Student: How does a binder grip a site where a cluster of acidic side chains lies beside a stretch rich in lysine and arginine? The target is a bacterial DUF4332 domain-containing protein, and the design is a 66-residue minibinder.

Target sequence: MAKIIDIEGIGQAYVQKLTAIGIKTTNKLLKKGGTPKGREELVKETGISGDLILEWVNHADLYRIKGVAEEYSDLLEEAGVDTVPELAQRNPENLYAKLVEVNDMKKLVRQLPSQRQVADWVEQAKALPRQIHY

Starting binder: MPERLLDAAIRAQKSGRPVSRRRYAAYRRDLKRIKVRLNAGGMTAREIRAYRQAKRLIERLKARVQ

Predicted starting complex, target first:
Amino acid sequence: MAKIIDIEGIGQAYVQKLTAIGIKTTNKLLKKGGTPKGREELVKETGISGDLILEWVNHADLYRIKGVAEEYSDLLEEAGVDTVPELAQRNPENLYAKLVEVNDMKKLVRQLPSQRQVADWVEQAKALPRQIHY
Amino acid sequence: MPERLLDAAIRAQKSGRPVSRRRYAAYRRDLKRIKVRLNAGGMTAREIRAYRQAKRLIERLKARVQ
Repeated sequence: MAKIIDIEGIGQAYVQKLTAIGIKTTNKLLKKGGTPKGREELVKETGISGDLILEWVNHADLYRIKGVAEEYSDLLEEAGVDTVPELAQRNPENLYAKLVEVNDMKKLVRQLPSQRQVADWVEQAKALPRQIHY
Repeated sequence: MPERLLDAAIRAQKSGRPVSRRRYAAYRRDLKRIKVRLNAGGMTAREIRAYRQAKRLIERLKARVQ
């Protein structure tokens, strides 16, 4: 469970707005922001754009995968995987190939995940309950 | 301009060549300017993502600074 205040890339102004309404952790952000109604409420309460809220909720969702943190979540996002349910639907071999392609272009990670790690991520994703709804 | 900084950092990383102290200092100044904008809350999701990626790449370049 990560604290919102410790997450690089949100910024002090936005962290203050989220903490002011009681959202101090990624788990809380995911629970509140996992539904369209919850995200609309967050926009109203904080003034933060829905796009930013969804971006952070998606990252909080991917952080549920053991072995995935900031660097690998960015790589997955660039490969078209934003959430655990999306990860669960991917063919591991095809996903691995896409991650190689993306990292070749953008150098997002120093060391690519192994094919075994990618397959493990997909299996974890299949076992995790859905927390993001549209 | 986080996206321009990211593009420059990607090119530098791909080149594999040493980075001059002057160029590295310029990267750090750009990151500092963007951090001020980030903390003020005026950046888009796209800009924040580019900043995060650029910061990681520039940190990697430190080992190649001449």

Tutor: It has to pair with the acids while accommodating the positive charges nearby. This binder starts with its third helix across the site and adds contacts from the other two. All structures and binding effects here are computed, with no experimental measurement behind them. Each variant is built on the best design so far and compared with it.

Student: Binder Arg52, in helix 3, forms a salt bridge with target Asp74. What does R52K do?

Tutor: Predicted affinity rises sharply, making this the best design so far. Lys52 bridges both Glu70 and Asp74 of the target and rests against Gly9. The shorter side chain probably places its charge better between the acids, outweighing some lost helix 1 contacts.

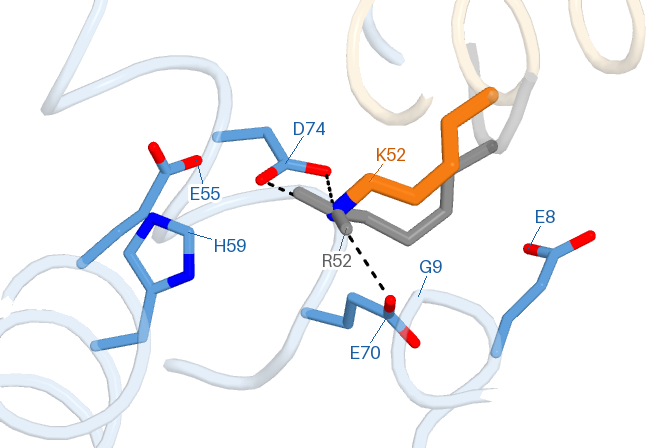
R52K, with the old side chain gray, the new one orange, and target residues including Glu70 and Asp74 blue. The close-ups each come from a single predicted structure, whose polar contacts are dashed; the description keeps to bonds found in a majority of the models.

Student: In the same helix, Ile48 lies against target Gly9, and Tyr51 grazes target Glu8. What about I48L+Y51V?

Tutor: The variant ranks far worse, with no reliable binding position predicted. Leucine may fit poorly against the glycine, or valine may weaken the helix and leave a gap, but the two effects cannot be separated.

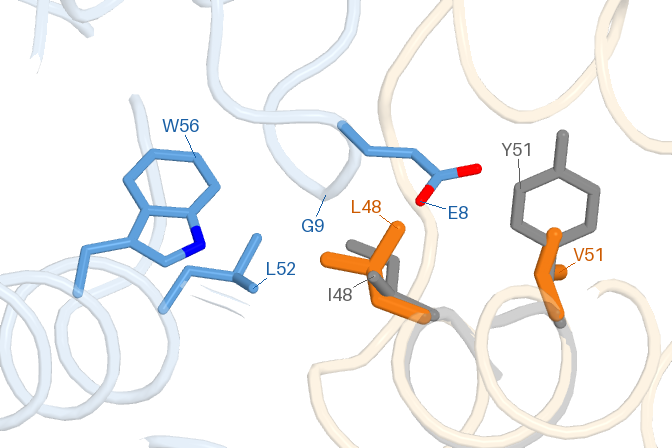
I48L+Y51V overlaid on the earlier design's pose, near target Glu8, Gly9, Leu52 and Trp56.

Student: And Q53H? That helix 3 glutamine touches target Leu108.

Tutor: The predicted effect is positive, and the substitution is kept. His53 retains that contact and hydrogen-bonds to the backbone of target Lys106, while binder Lys14 regains its hold on target Met105 and Lys107. The ring seems to supply both a packing surface and a polar partner for exposed backbone.

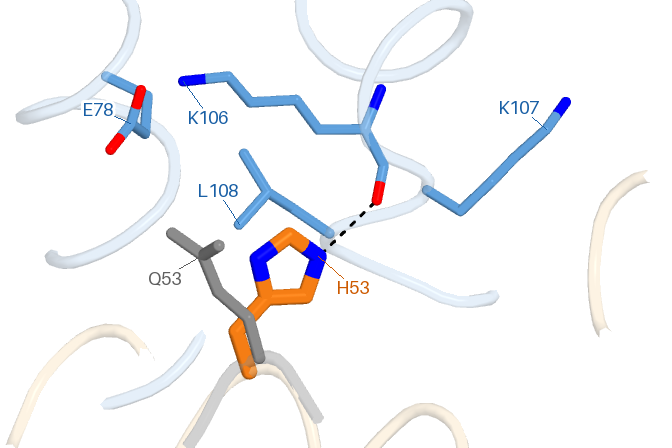
Q53H beside target Lys106, Lys107 and Leu108.

Student: Binder Gly42, in the loop before helix 3, has no consistent target contact. How does G42P fare?

Tutor: Predicted affinity falls. Pro42 only brushes target Tyr14, and the contacts of binder Arg60 rearrange. Proline may restrict the turn that positions helix 3.

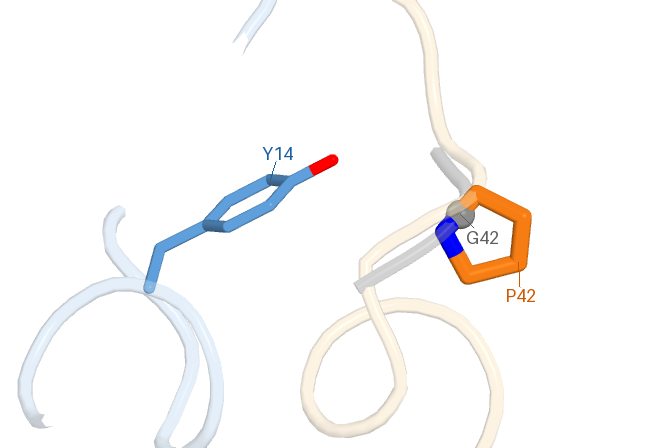
G42P near target Tyr14.

Student: What about I10Q, where helix 1 lightly touches target Met105 and Lys106?

Tutor: It is expected to be a weaker binder. Gln10 makes no lasting contact, and binder Lys14 loses its partners. Isoleucine may help seat this edge of the helix.

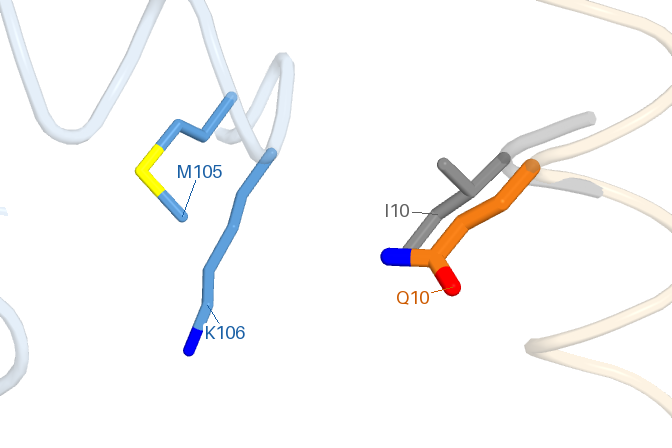
I10Q near target Met105 and Lys106.

Student: Ala45, in helix 3, just reaches target Leu52 and Glu55. What happens with A45H?

Tutor: The predicted effect is strongly negative. His45 hydrogen-bonds to target Glu55, but binder Lys55 and Arg60 lose contacts. The larger side chain may shift the helix, costing more than the new bond provides.

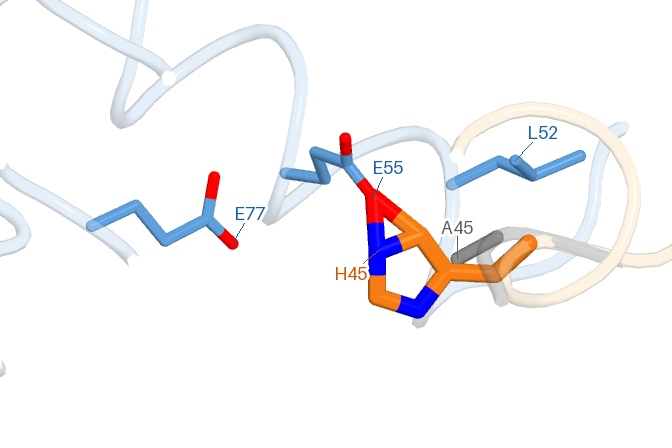
A45H among target Leu52, Glu55 and Glu77.

Student: Gln13 in helix 1 leans on target Lys107, and Lys55 in helix 3 pairs with target Glu8. What does Q13M+K55R give?

Tutor: It ranks better, so both substitutions carry forward. Met13 and Arg55 keep the same partners, so the contacts offer no clear explanation. Methionine may suit the hydrocarbon part of the target lysine, and arginine may engage the glutamate better, but neither can be credited alone.

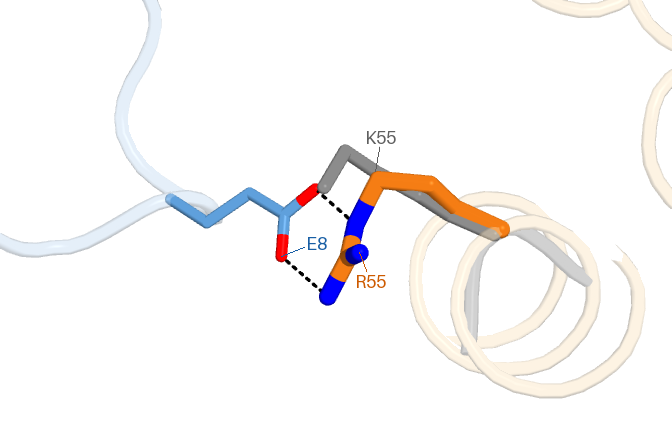
K55R beside target Glu8.

Student: Asn39, in helix 2, hydrogen-bonds to the backbone of target Gln12 and Ala13, while binder Lys52 bridges target Glu70 and Asp74. What about N39A+K52R?

Tutor: Predicted affinity falls steeply. Ala39 loses those hydrogen bonds, and Arg52 trades target Glu70 for Glu55. Either change could be responsible.

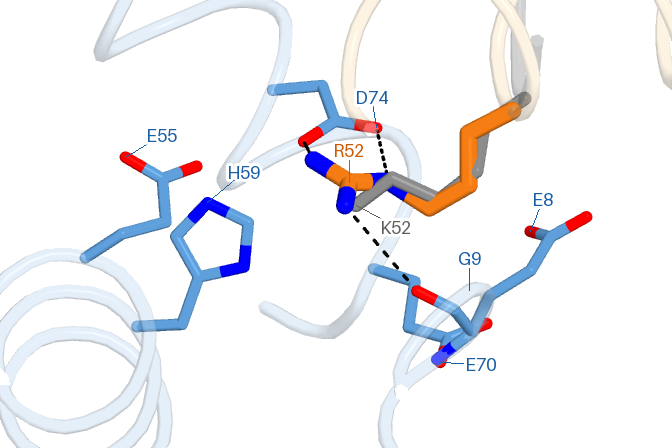
K52R among target Glu8, Glu55, Glu70 and Asp74.

Student: Arg60, late in helix 3, bonds to the backbone of target Lys107 and lies against the similarly charged target Arg110. How does R60K do?

Tutor: It is expected to be a much weaker binder. Lys60 bonds to the backbone of target Val109 instead, and binder Lys14 disengages. Arginine's broad, flat end group apparently offers something that charge alone does not.

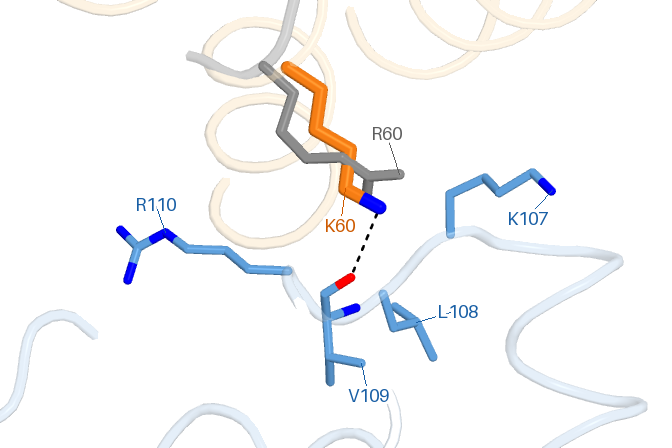
R60K beside target Lys107, Leu108, Val109 and Arg110.

Student: And A40E, where helix 2 skims target Ala13?

Tutor: Predicted affinity is essentially unchanged, so alanine stays. Glu40 makes the same faint contact, and its charge probably faces solvent.

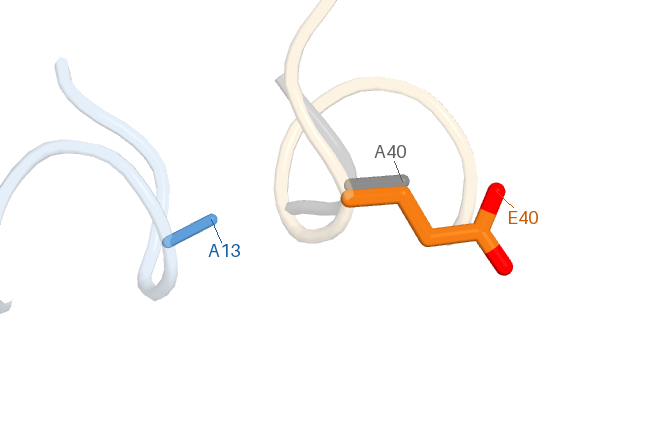
A40E near target Ala13.

Student: What does R60Y do to the binder's contact with target Lys107 and Arg110?

Tutor: The variant ranks worse. Tyr60 hydrogen-bonds to target Glu71 and the Arg110 backbone, but the Lys107 bond disappears, as does the salt bridge from binder Arg49 to target Glu77. Removing a possible repulsion seems insufficient to repay those losses.

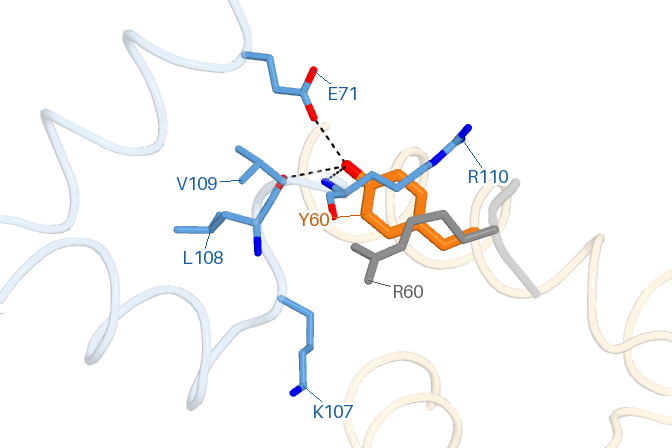
R60Y with target Glu71, Lys107, Val109 and Arg110.

Student: Asp7, in helix 1, has no regular target partner, and binder Asn39 holds the backbone of target Gln12 and Ala13. What about D7R+N39E?

Tutor: The predicted effect is about neutral, and neither substitution is kept. Arg7 finds no partner either, while Glu39 preserves the hydrogen bonds. This suggests that another polar side chain can serve at position 39.

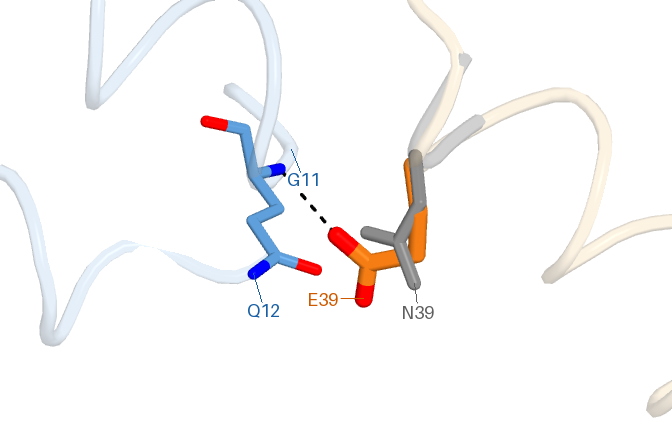
N39E beside target Gly11 and Gln12.

Student: Leu38, in helix 2, covers target Gly11, and binder Lys52 pairs with target Glu70 and Asp74. How does L38G+K52H fare?

Tutor: It ranks far worse, and the prediction settles on no dependable complex. Glycine removes a packing side chain, and histidine is shorter than lysine and mostly uncharged. Both are plausible causes.

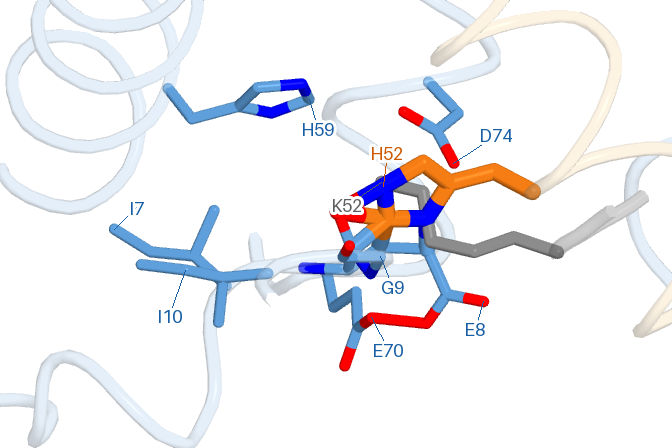
K52H among target Glu8, Gly9, Glu70 and Asp74.

Student: Binder Met43, in the loop, grazes target Leu52, and binder Tyr51 now rests on target Glu8. What about M43K+Y51H?

Tutor: The predicted effect is strongly negative, leaving the binder's placement uncertain. Both variants that replace Tyr51 behave this way, hinting that its large ring matters, though each carries another substitution.

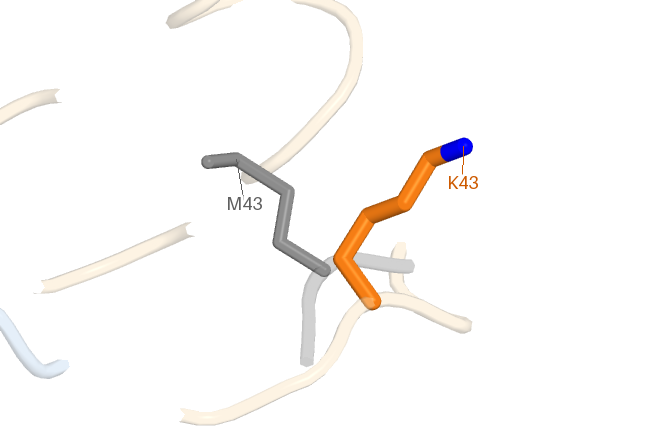
M43K overlaid on the earlier design's pose, with no target residue close enough to draw.

Student: Binder Ile10 brushes target Met105 and Lys106, and Leu57 in helix 3 meets target Lys107. What does I10Y+L57Y do?

Tutor: Predicted affinity falls a long way. Tyr10 and Tyr57 bond to the backbone of target Met105 and Lys106, respectively, yet binder Lys14 loses its contacts. One or both rings may crowd this edge.

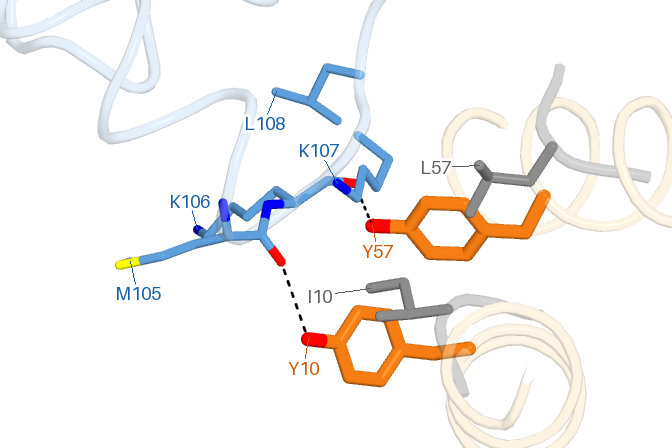
I10Y+L57Y around target Met105, Lys106, Lys107 and Leu108.

Student: Arg56, in helix 3, touches target Glu71 and forms a salt bridge with target Asp74. And R56E?

Tutor: That is expected to be a far weaker binder, and no trustworthy bound arrangement emerges. The substitution puts a negative charge against the acidic cluster, probably turning attraction into repulsion.

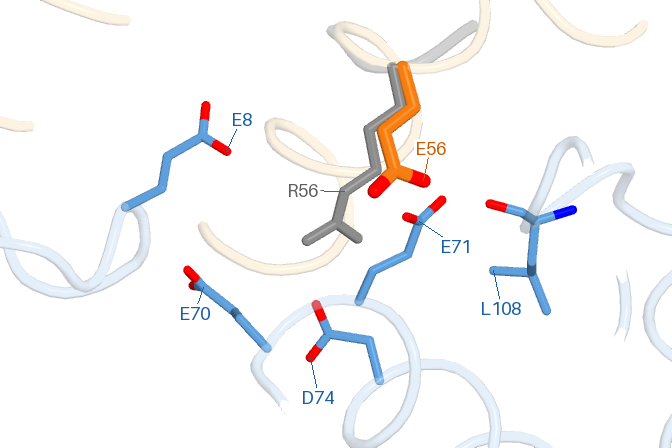
R56E overlaid on the earlier design's pose, near target Glu70, Glu71 and Asp74.

Student: What about N39L, at the binder asparagine that bonds to the backbone of target Gln12 and Ala13?

Tutor: It ranks much worse, and the binder cannot be placed with confidence. Leucine is close to asparagine in size, but its side chain cannot hydrogen-bond. Together with the alanine and glutamate variants, this points to a need for polarity here.

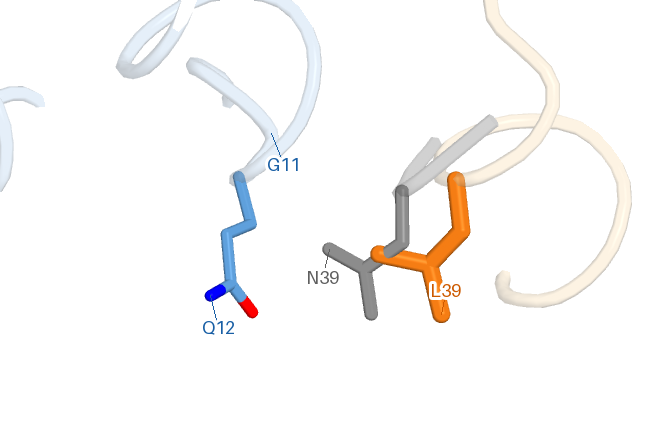
N39L beside target Gly11 and Gln12.

Student: Ala25, in helix 2, has no stable target contact, while binder Lys52 holds target Glu70 and Asp74. What does A25R+K52R give?

Tutor: Predicted affinity falls sharply. Arg25 gains no contact, and Arg52 again takes target Glu55 in place of Glu70. Position 52 is the likelier cause, given the effect of R52K alone.

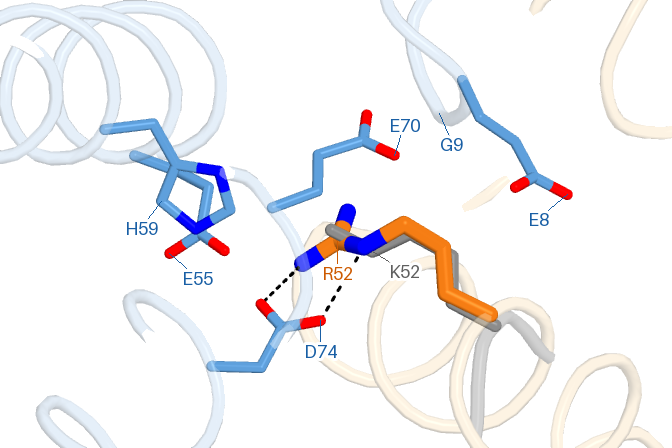
K52R with target Glu8, Glu55, Glu70 and Asp74.

Student: Which design is best overall?

Tutor: The one carrying Q13M+R52K+Q53H+K55R. It is expected to be a much stronger binder than the start, and its interface is predicted with confidence.

Its sequence is: MPERLLDAAIRAMKSGRPVSRRRYAAYRRDLKRIKVRLNAGGMTAREIRAYKHARRLIERLKARVQ

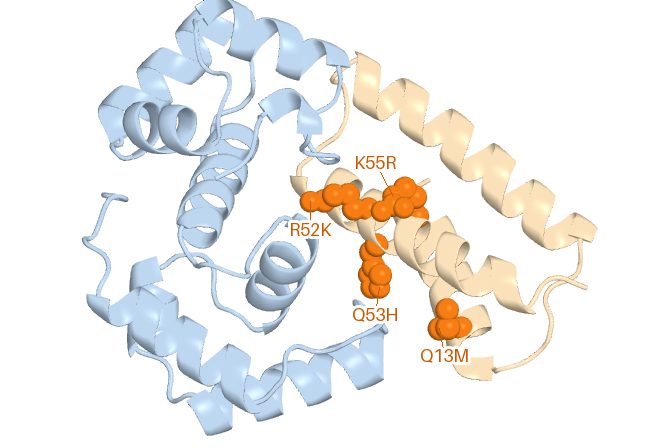
The whole final complex, with the target pale blue, the binder pale orange and the side chains that differ from the start as orange spheres.

Student: So what does this target want from a binder?

Tutor: The predictions favor precisely placed positive charges along helix 3. Binder Lys52 spans target Glu70 and Asp74, and binder Arg56 also pairs with Asp74. Binder Arg49 reaches target Glu55 and Glu77, while binder Arg55 meets target Glu8.

Along the target's basic stretch, they favor backbone hydrogen bonds from binder Lys14, His53 and Arg60, with nonpolar packing from Met13 and Leu57. At the other end of the binder, they favor a hydrogen-bonding side chain at 39, glycine at 42 and a small residue at 45. Binder Leu38, Ile48 and Tyr51 look worth keeping, though that evidence comes from paired substitutions.

The predictions argue against an acid at 56, leucine at 39, and treating lysine and arginine as interchangeable: position 52 prefers lysine, while 60 prefers arginine. They also discourage bulky additions that gain a hydrogen bond while disturbing established contacts.